The starting design was a 123-residue nanobody directed at a bacterial YgiT-type zinc finger domain-containing protein, and it leaned on the target mainly through its CDR1 and CDR3 loops.

Target sequence: MKITKSHNLCPLCGGTKKKGKTIFAVDLGFGVVVVREVPATVCSQCGADWIGDSVAKKLEKIVEEARKRHNLVEVMSLSK

Starting design: QVQLVESGGGLVQAGGSLRLSCAASGATAILRAMTWFRQAPGKEREFVAAVYLNTGSTTYLPSVKGRFTISRDNAKNTVYLQMSSLKPEDTAVYYCGGSRSSGPLPDDDNGYWGQGTQVTVSS

Residues are numbered sequentially along each chain, not by an antibody scheme. In CDR3, binder residues R100 to G103 ran along the target's D49, W50 and I51, with R100 also forming a salt bridge to target D53. In CDR1, binder I30 and R32 rested on target F24, and I30 also reached the helix carrying E60 and V63. All structures here were computed rather than measured, so every effect on binding is a prediction.

In the first round, given R100Y and S102T in CDR3, the model expected improved binding. Y100 exchanged the salt bridge with target D53 for a hydrogen bond and lay against I51, G52 and A56, while T102 stayed hydrogen-bonded to the target backbone at D49. An aromatic ring tipped with a hydroxyl plausibly suited this partly nonpolar patch, though the mutations were not separated. The variant became the parent sequence.

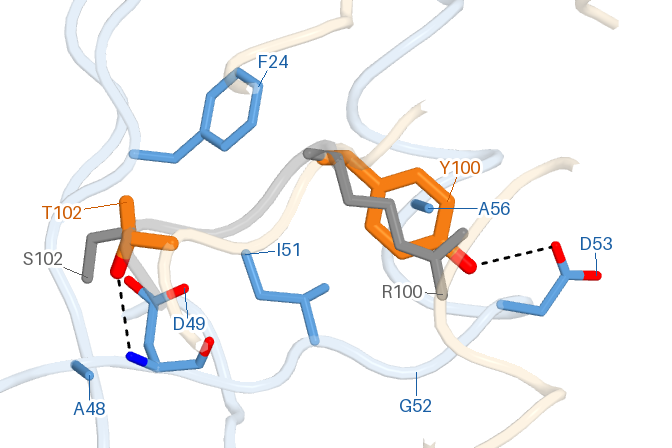
R100Y and S102T near target D49, I51, D53 and A56, with old side chains in gray, new ones in orange and target residues in blue. Throughout, dashed lines are the polar contacts of just the one model drawn; the text goes by what most predictions agree on, which may be fewer bonds.

The second round modeled T102I, G103R and P104A, which appeared to impair binding severely. No reliable complex emerged. In the parent sequence, these CDR3 residues had hydrogen-bonded to target D49 and W50 and covered P11 and L12. Losing a hydroxyl and replacing a flexible glycine may have disrupted that close fit, and the variant was dropped.

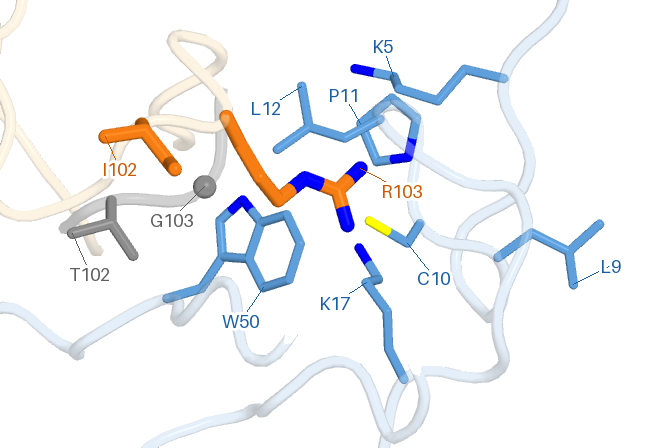
G103R and T102I overlaid on the parent's pose, near target P11, L12 and W50.

Under I30T and N110V, predicted binding was worse. In CDR1, T30 still touched target F24 and E60 but exchanged L59 for V63, and in CDR3, position 110 shifted from target W50 to I51. The smaller, more polar threonine may have filled the hydrophobic site less well. Neither mutation was kept.

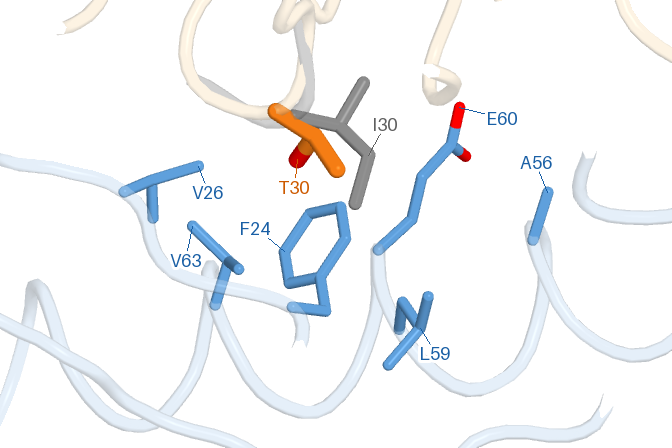
I30T among target F24, L59, E60 and V63.

Scoring Y100R with N110D suggested poorer binding. Arginine restored the salt bridge to target D53, but D110 only grazed I51 and G52, whereas N110 had rested on W50. Binder R32 also lost a salt bridge it had been making with target D49. The regained charge pair was apparently not enough, and the parent sequence stood.

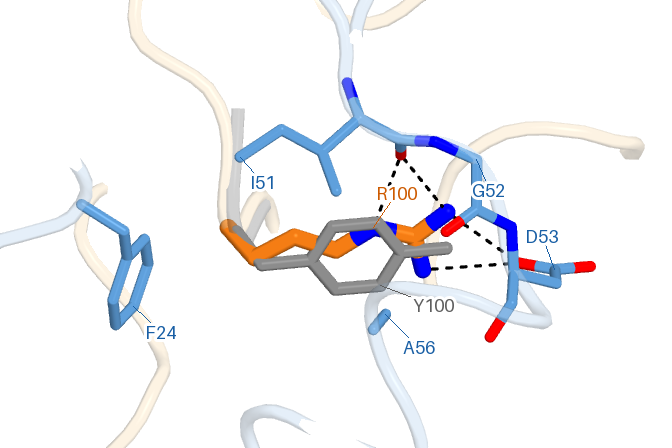
Y100R beside target I51, G52, D53 and A56.

On the next prediction, T102V and L105P would make binding much weaker. Valine resembles threonine in shape but lacks its hydroxyl, and V102 kept the main-chain bonds to target D49 while losing the side-chain bond to that residue's backbone. Position 105 had little contact before or after, although proline could have constrained CDR3. Both mutations were discarded.

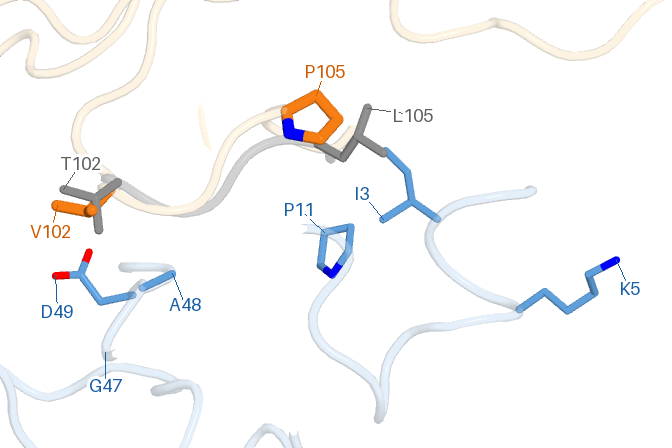
T102V and L105P with target K5, P11, A48 and D49.

In the model, P104V, P106L and Y112W appeared to leave the binder better at binding the target. The contacts did not explain this. V104 only brushed target L12, where proline had touched P11, L12 and W50. W112 lost the tyrosine's hydrogen bond to target E60, and position 106 had no stable partner either way. Removing the prolines may have let CDR3 settle differently. All three mutations entered the parent sequence.

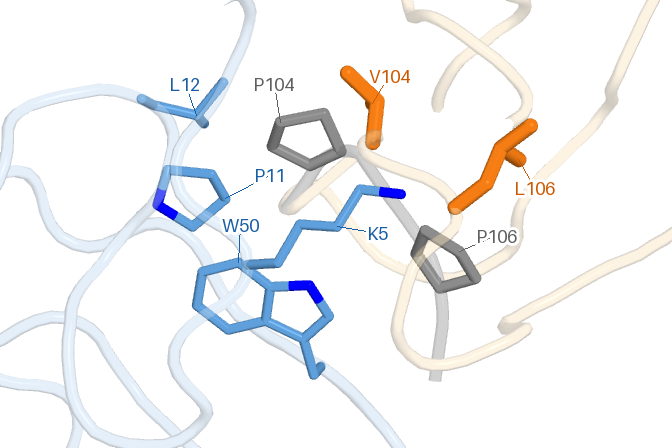
P104V and P106L near target K5, P11, L12 and W50.

Given L31G, R32L and G103K, the model expected greatly diminished binding, and it could not place the binder with confidence. L31 had hardly touched the target, but R32 had lain across target F24 and V26 while pairing with D49. Leucine could not supply that charge, and lysine at 103 may have disturbed the backbone bonds to target D49 and W50. The variant was set aside.

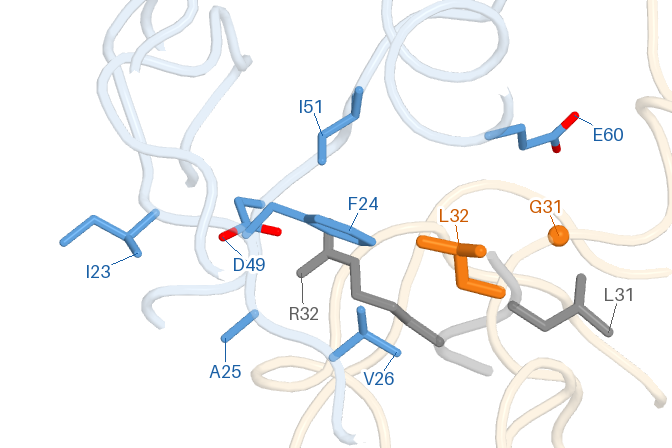
R32L and L31G near target F24, V26 and D49.

The eighth round modeled Y52L in CDR2 with Y100R, and the pair appeared to impair binding greatly. Position 52 lost only a faint contact with target L12. R100 formed a salt bridge with target D53 but gave up the tyrosine's contact with I51, and binder R32 and N110 slipped off target V26 and W50, respectively. This again hinted that the ring was worth more than the charge, and the parent sequence was retained.

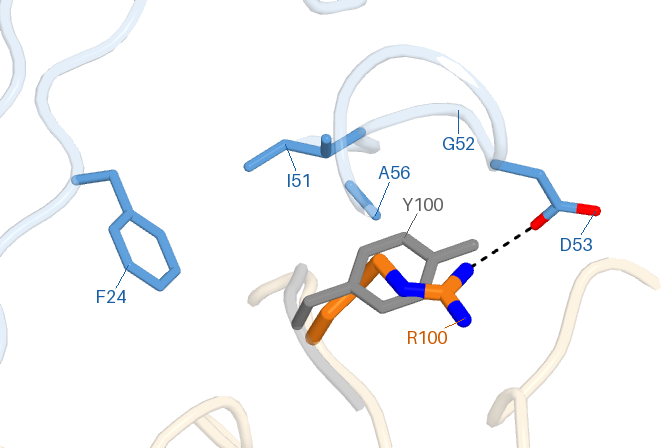
Y100R with target F24, I51, D53 and A56.

Under Y52R, S101H and T102W, predicted binding was far worse, with no dependable placement. Binder Y52 had been peripheral, but S101 had sat against target W50 and bonded to the backbone of I51, and T102 had bonded to both the backbone and side chain of D49. Bulky rings probably could not fit where these small hydroxyl groups had been. None of the mutations was adopted.

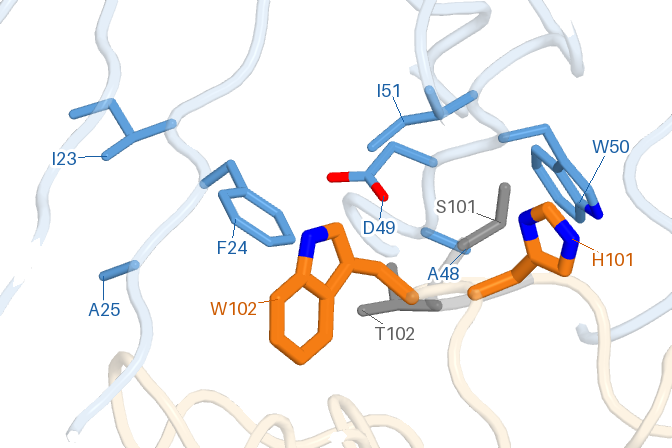
T102W and S101H beside target D49, W50 and I51.

Scoring A29Y with Y52F suggested essentially unchanged binding. In CDR1, alanine had only skimmed the target, whereas Y29 reached target V63, E64 and R67 and hydrogen-bonded to E64. F52 lost the slight contact with target L12. The added contacts brought no net predicted benefit, so the parent sequence stayed as it was.

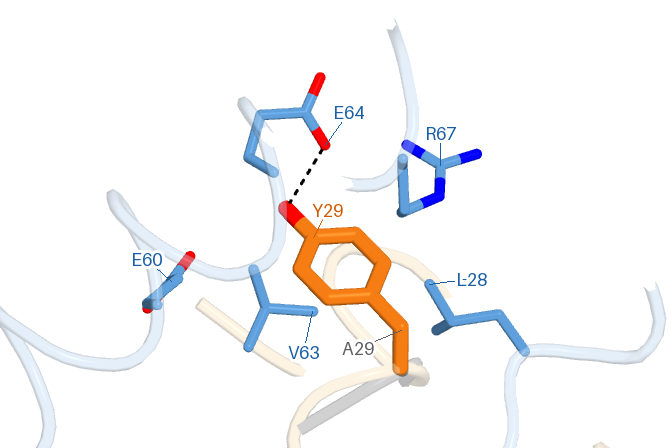
A29Y beside target V63, E64 and R67.

On the following prediction, Y100R, G103P and N110D would make binding far weaker. No credible complex was found, and the variant was dropped. The mutations at 100 and 110 had already fared poorly together in an earlier parent. Proline at 103 also removed a backbone NH and restricted the chain just where it bonded to target D49 and W50, which probably added to the damage.

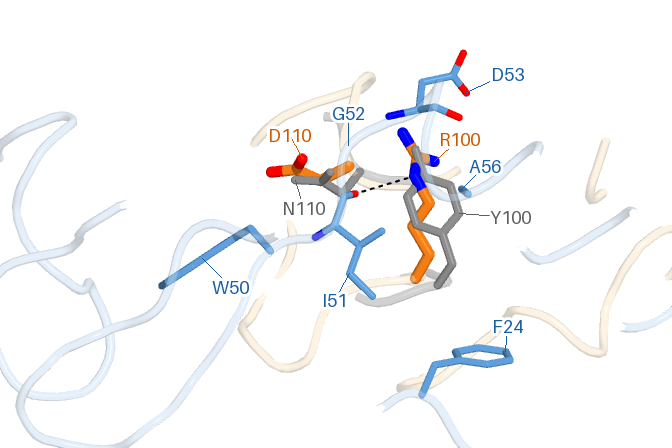
Y100R and N110D near target W50, I51 and D53.

In the model, T102D and N110Y appeared to leave the binder worse at binding the target. D102 preserved the bonds involving the main chains, but set a negative charge beside target D49, whose side chain had accepted a hydrogen bond from threonine. Y110 lost contact with target W50. Charge repulsion was a likely contributor, and the mutations were not kept.

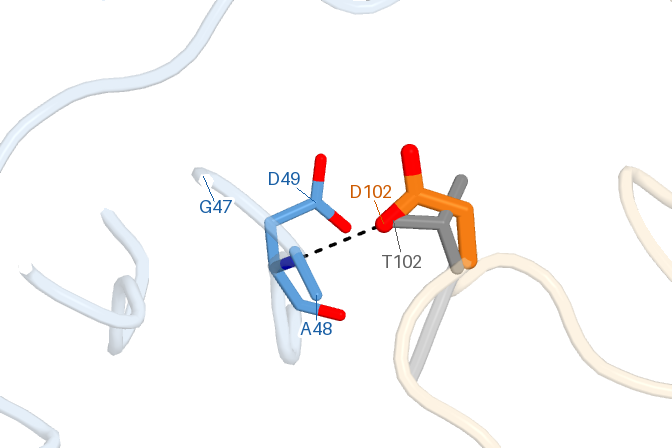
T102D next to target G47, A48 and D49.

Given S101R and N110V, the model expected sharply diminished binding. R101 kept serine's contacts with target W50 and I51 and even added a salt bridge to D53. However, V110 left target W50, binder R32 left target V26, and T102 lost its bond to the side chain of target D49. Accommodating the long arginine may have unsettled its neighbors. The parent sequence was unchanged.

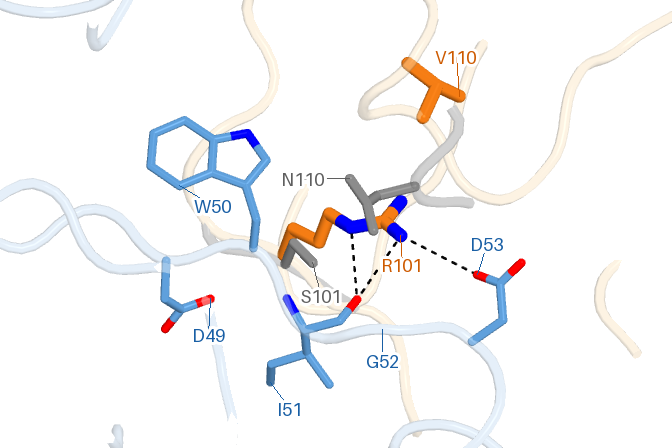
S101R and N110V near target D49, W50, I51 and D53.

The fourteenth round modeled A27H in CDR1 with S101V, which appeared to impair binding severely and gave no trustworthy complex. A27 had only grazed target E60. Valine at 101 removed the hydroxyl suited to bonding with the backbone of target I51, making it the likelier cause, although histidine could also have interfered. Both were discarded.

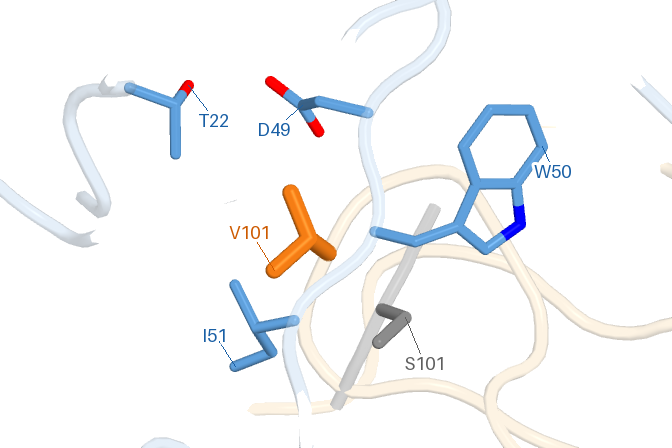
S101V beside target D49, W50 and I51.

Under Y52L, L105Y and N110G, predicted binding was about the same. L52 had no stable partner, Y105 kept leucine's contact with target L12 but not P11, and G110 left target W50 and merely brushed D53. These positions seemed tolerant, and the result suggested that Y100R had driven the loss in the eighth round. The variant was not carried forward.

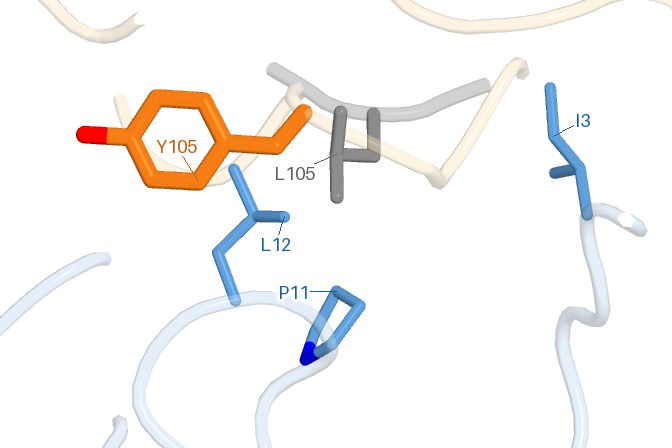
L105Y near target I3, P11 and L12.

Scoring A33R in CDR1 with L105D suggested better binding. Position 33 made no lasting target contact before or after, and D105 gave up leucine's contacts with target P11 and L12 to graze W50. The gains lay nearby, where the V104 backbone bonded to target W50 and binder D107 formed a salt bridge with target K5, although N110 left W50. The benefit may therefore have come indirectly, through loop shape. This variant became the parent sequence.

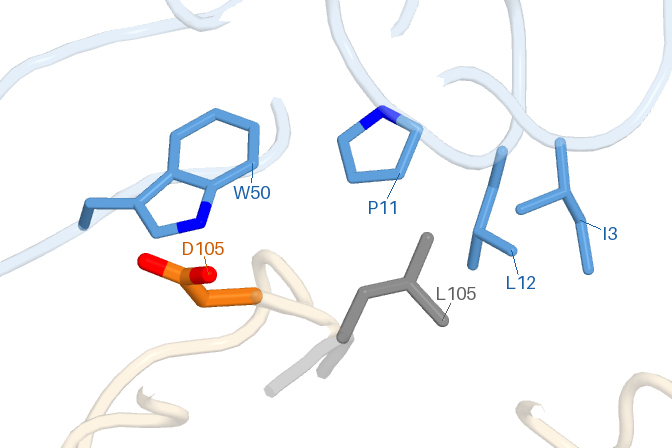
L105D near target P11, L12 and W50.

On the next prediction, R32W and L106G would make binding much weaker, and the binder found no convincing position. Tryptophan could not reproduce the salt bridge from R32 to target D49. L106 had by now settled against target I3 and P11, and glycine left no side chain to cover them. Either loss could have mattered, and neither mutation was kept.

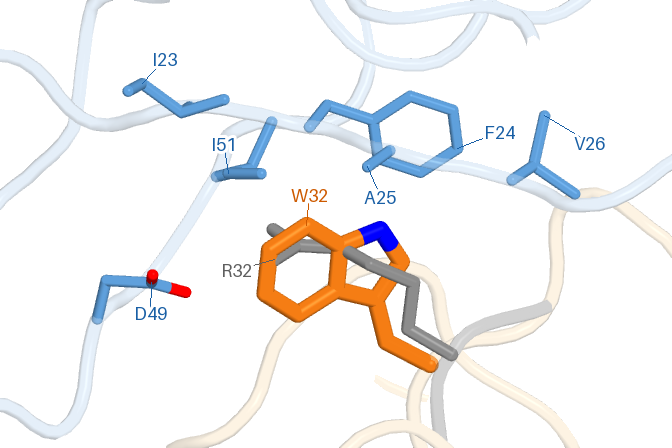
R32W near target F24, V26 and D49.

In the model, Y52L and N54M in CDR2 appeared to leave the binder better at binding the target. L52 again had no stable partner. M54 traded asparagine's hydrogen bond to the backbone of target A25 for nonpolar contact with target A25, V26 and V32, and binder T59 came to rest on target L12. A flexible hydrophobic side chain suited this strand surface and was the likelier source of the gain, though it was not tested alone. Both mutations joined the parent sequence.

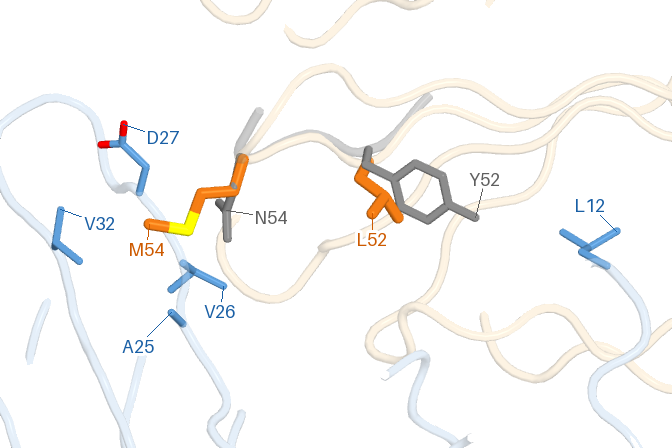
N54M and Y52L with target L12, A25, V26 and V32.

Given L31Y and R32Q, the model expected greatly diminished binding. Y31 lost leucine's slight contact with target V26. Q32 still touched target F24 and bonded to the backbone of A25, but it lacked arginine's contact with V26 and its salt bridge to D49. Binder E44 also lost a salt bridge with target K5. A neutral side chain seemed a poor substitute at 32, and the parent sequence was retained.

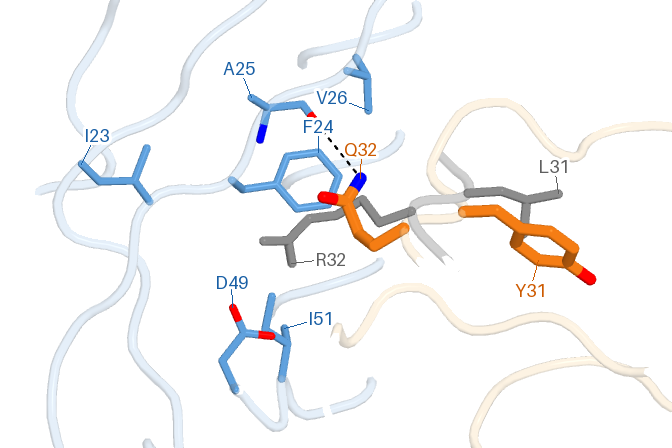
R32Q and L31Y near target F24, A25, V26 and D49.

The best design overall came from the eighteenth round and carried A33R, Y52L, N54M, R100Y, S102T, P104V, L105D, P106L and Y112W. Its predicted binding was far better than that of the starting design, and its interface was modeled with confidence.

Final design: QVQLVESGGGLVQAGGSLRLSCAASGATAILRRMTWFRQAPGKEREFVAAVLLMTGSTTYLPSVKGRFTISRDNAKNTVYLQMSSLKPEDTAVYYCGGSYSTGVDLDDDNGWWGQGTQVTVSS

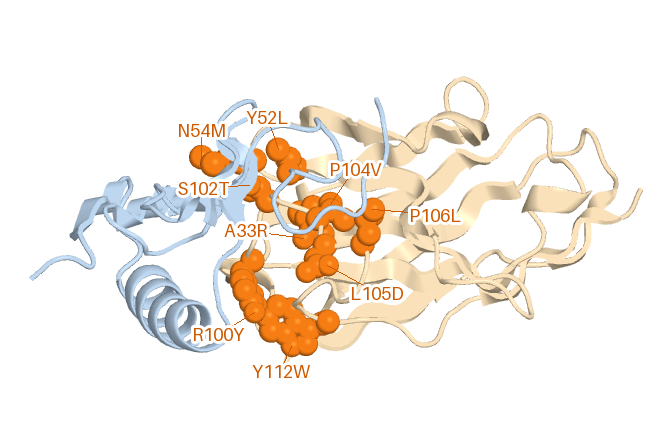
The whole final complex, with the target in pale blue, the binder in pale orange and side chains that differ from the start as orange spheres.

The predictions favor a binder whose CDR3 follows the target's D49 to I51 segment closely, with small hydroxyl-bearing residues at 101 and 102 and glycine at 103. Beside these, they favor tyrosine at 100, covering target I51 and A56 and bonding to D53, and arginine at 32, spanning target F24 and V26 and pairing with D49.

Around this core, the favored side chains are mostly hydrophobic: binder I30 against target F24, L59 and V63, M54 against target A25, V26 and V32, and V104, L106 and framework F47 on the patch formed by target I3, P11 and L12. The binder's acidic E44 and D107 complement target K5.

The models argue against bulky or purely nonpolar residues at 101 and 102, a negative charge beside target D49, replacing G103 or R32, and returning to arginine at 100. Because the mutations came in groups, these preferences remain inferences, but added contacts or salt bridges did not by themselves ensure better predicted binding.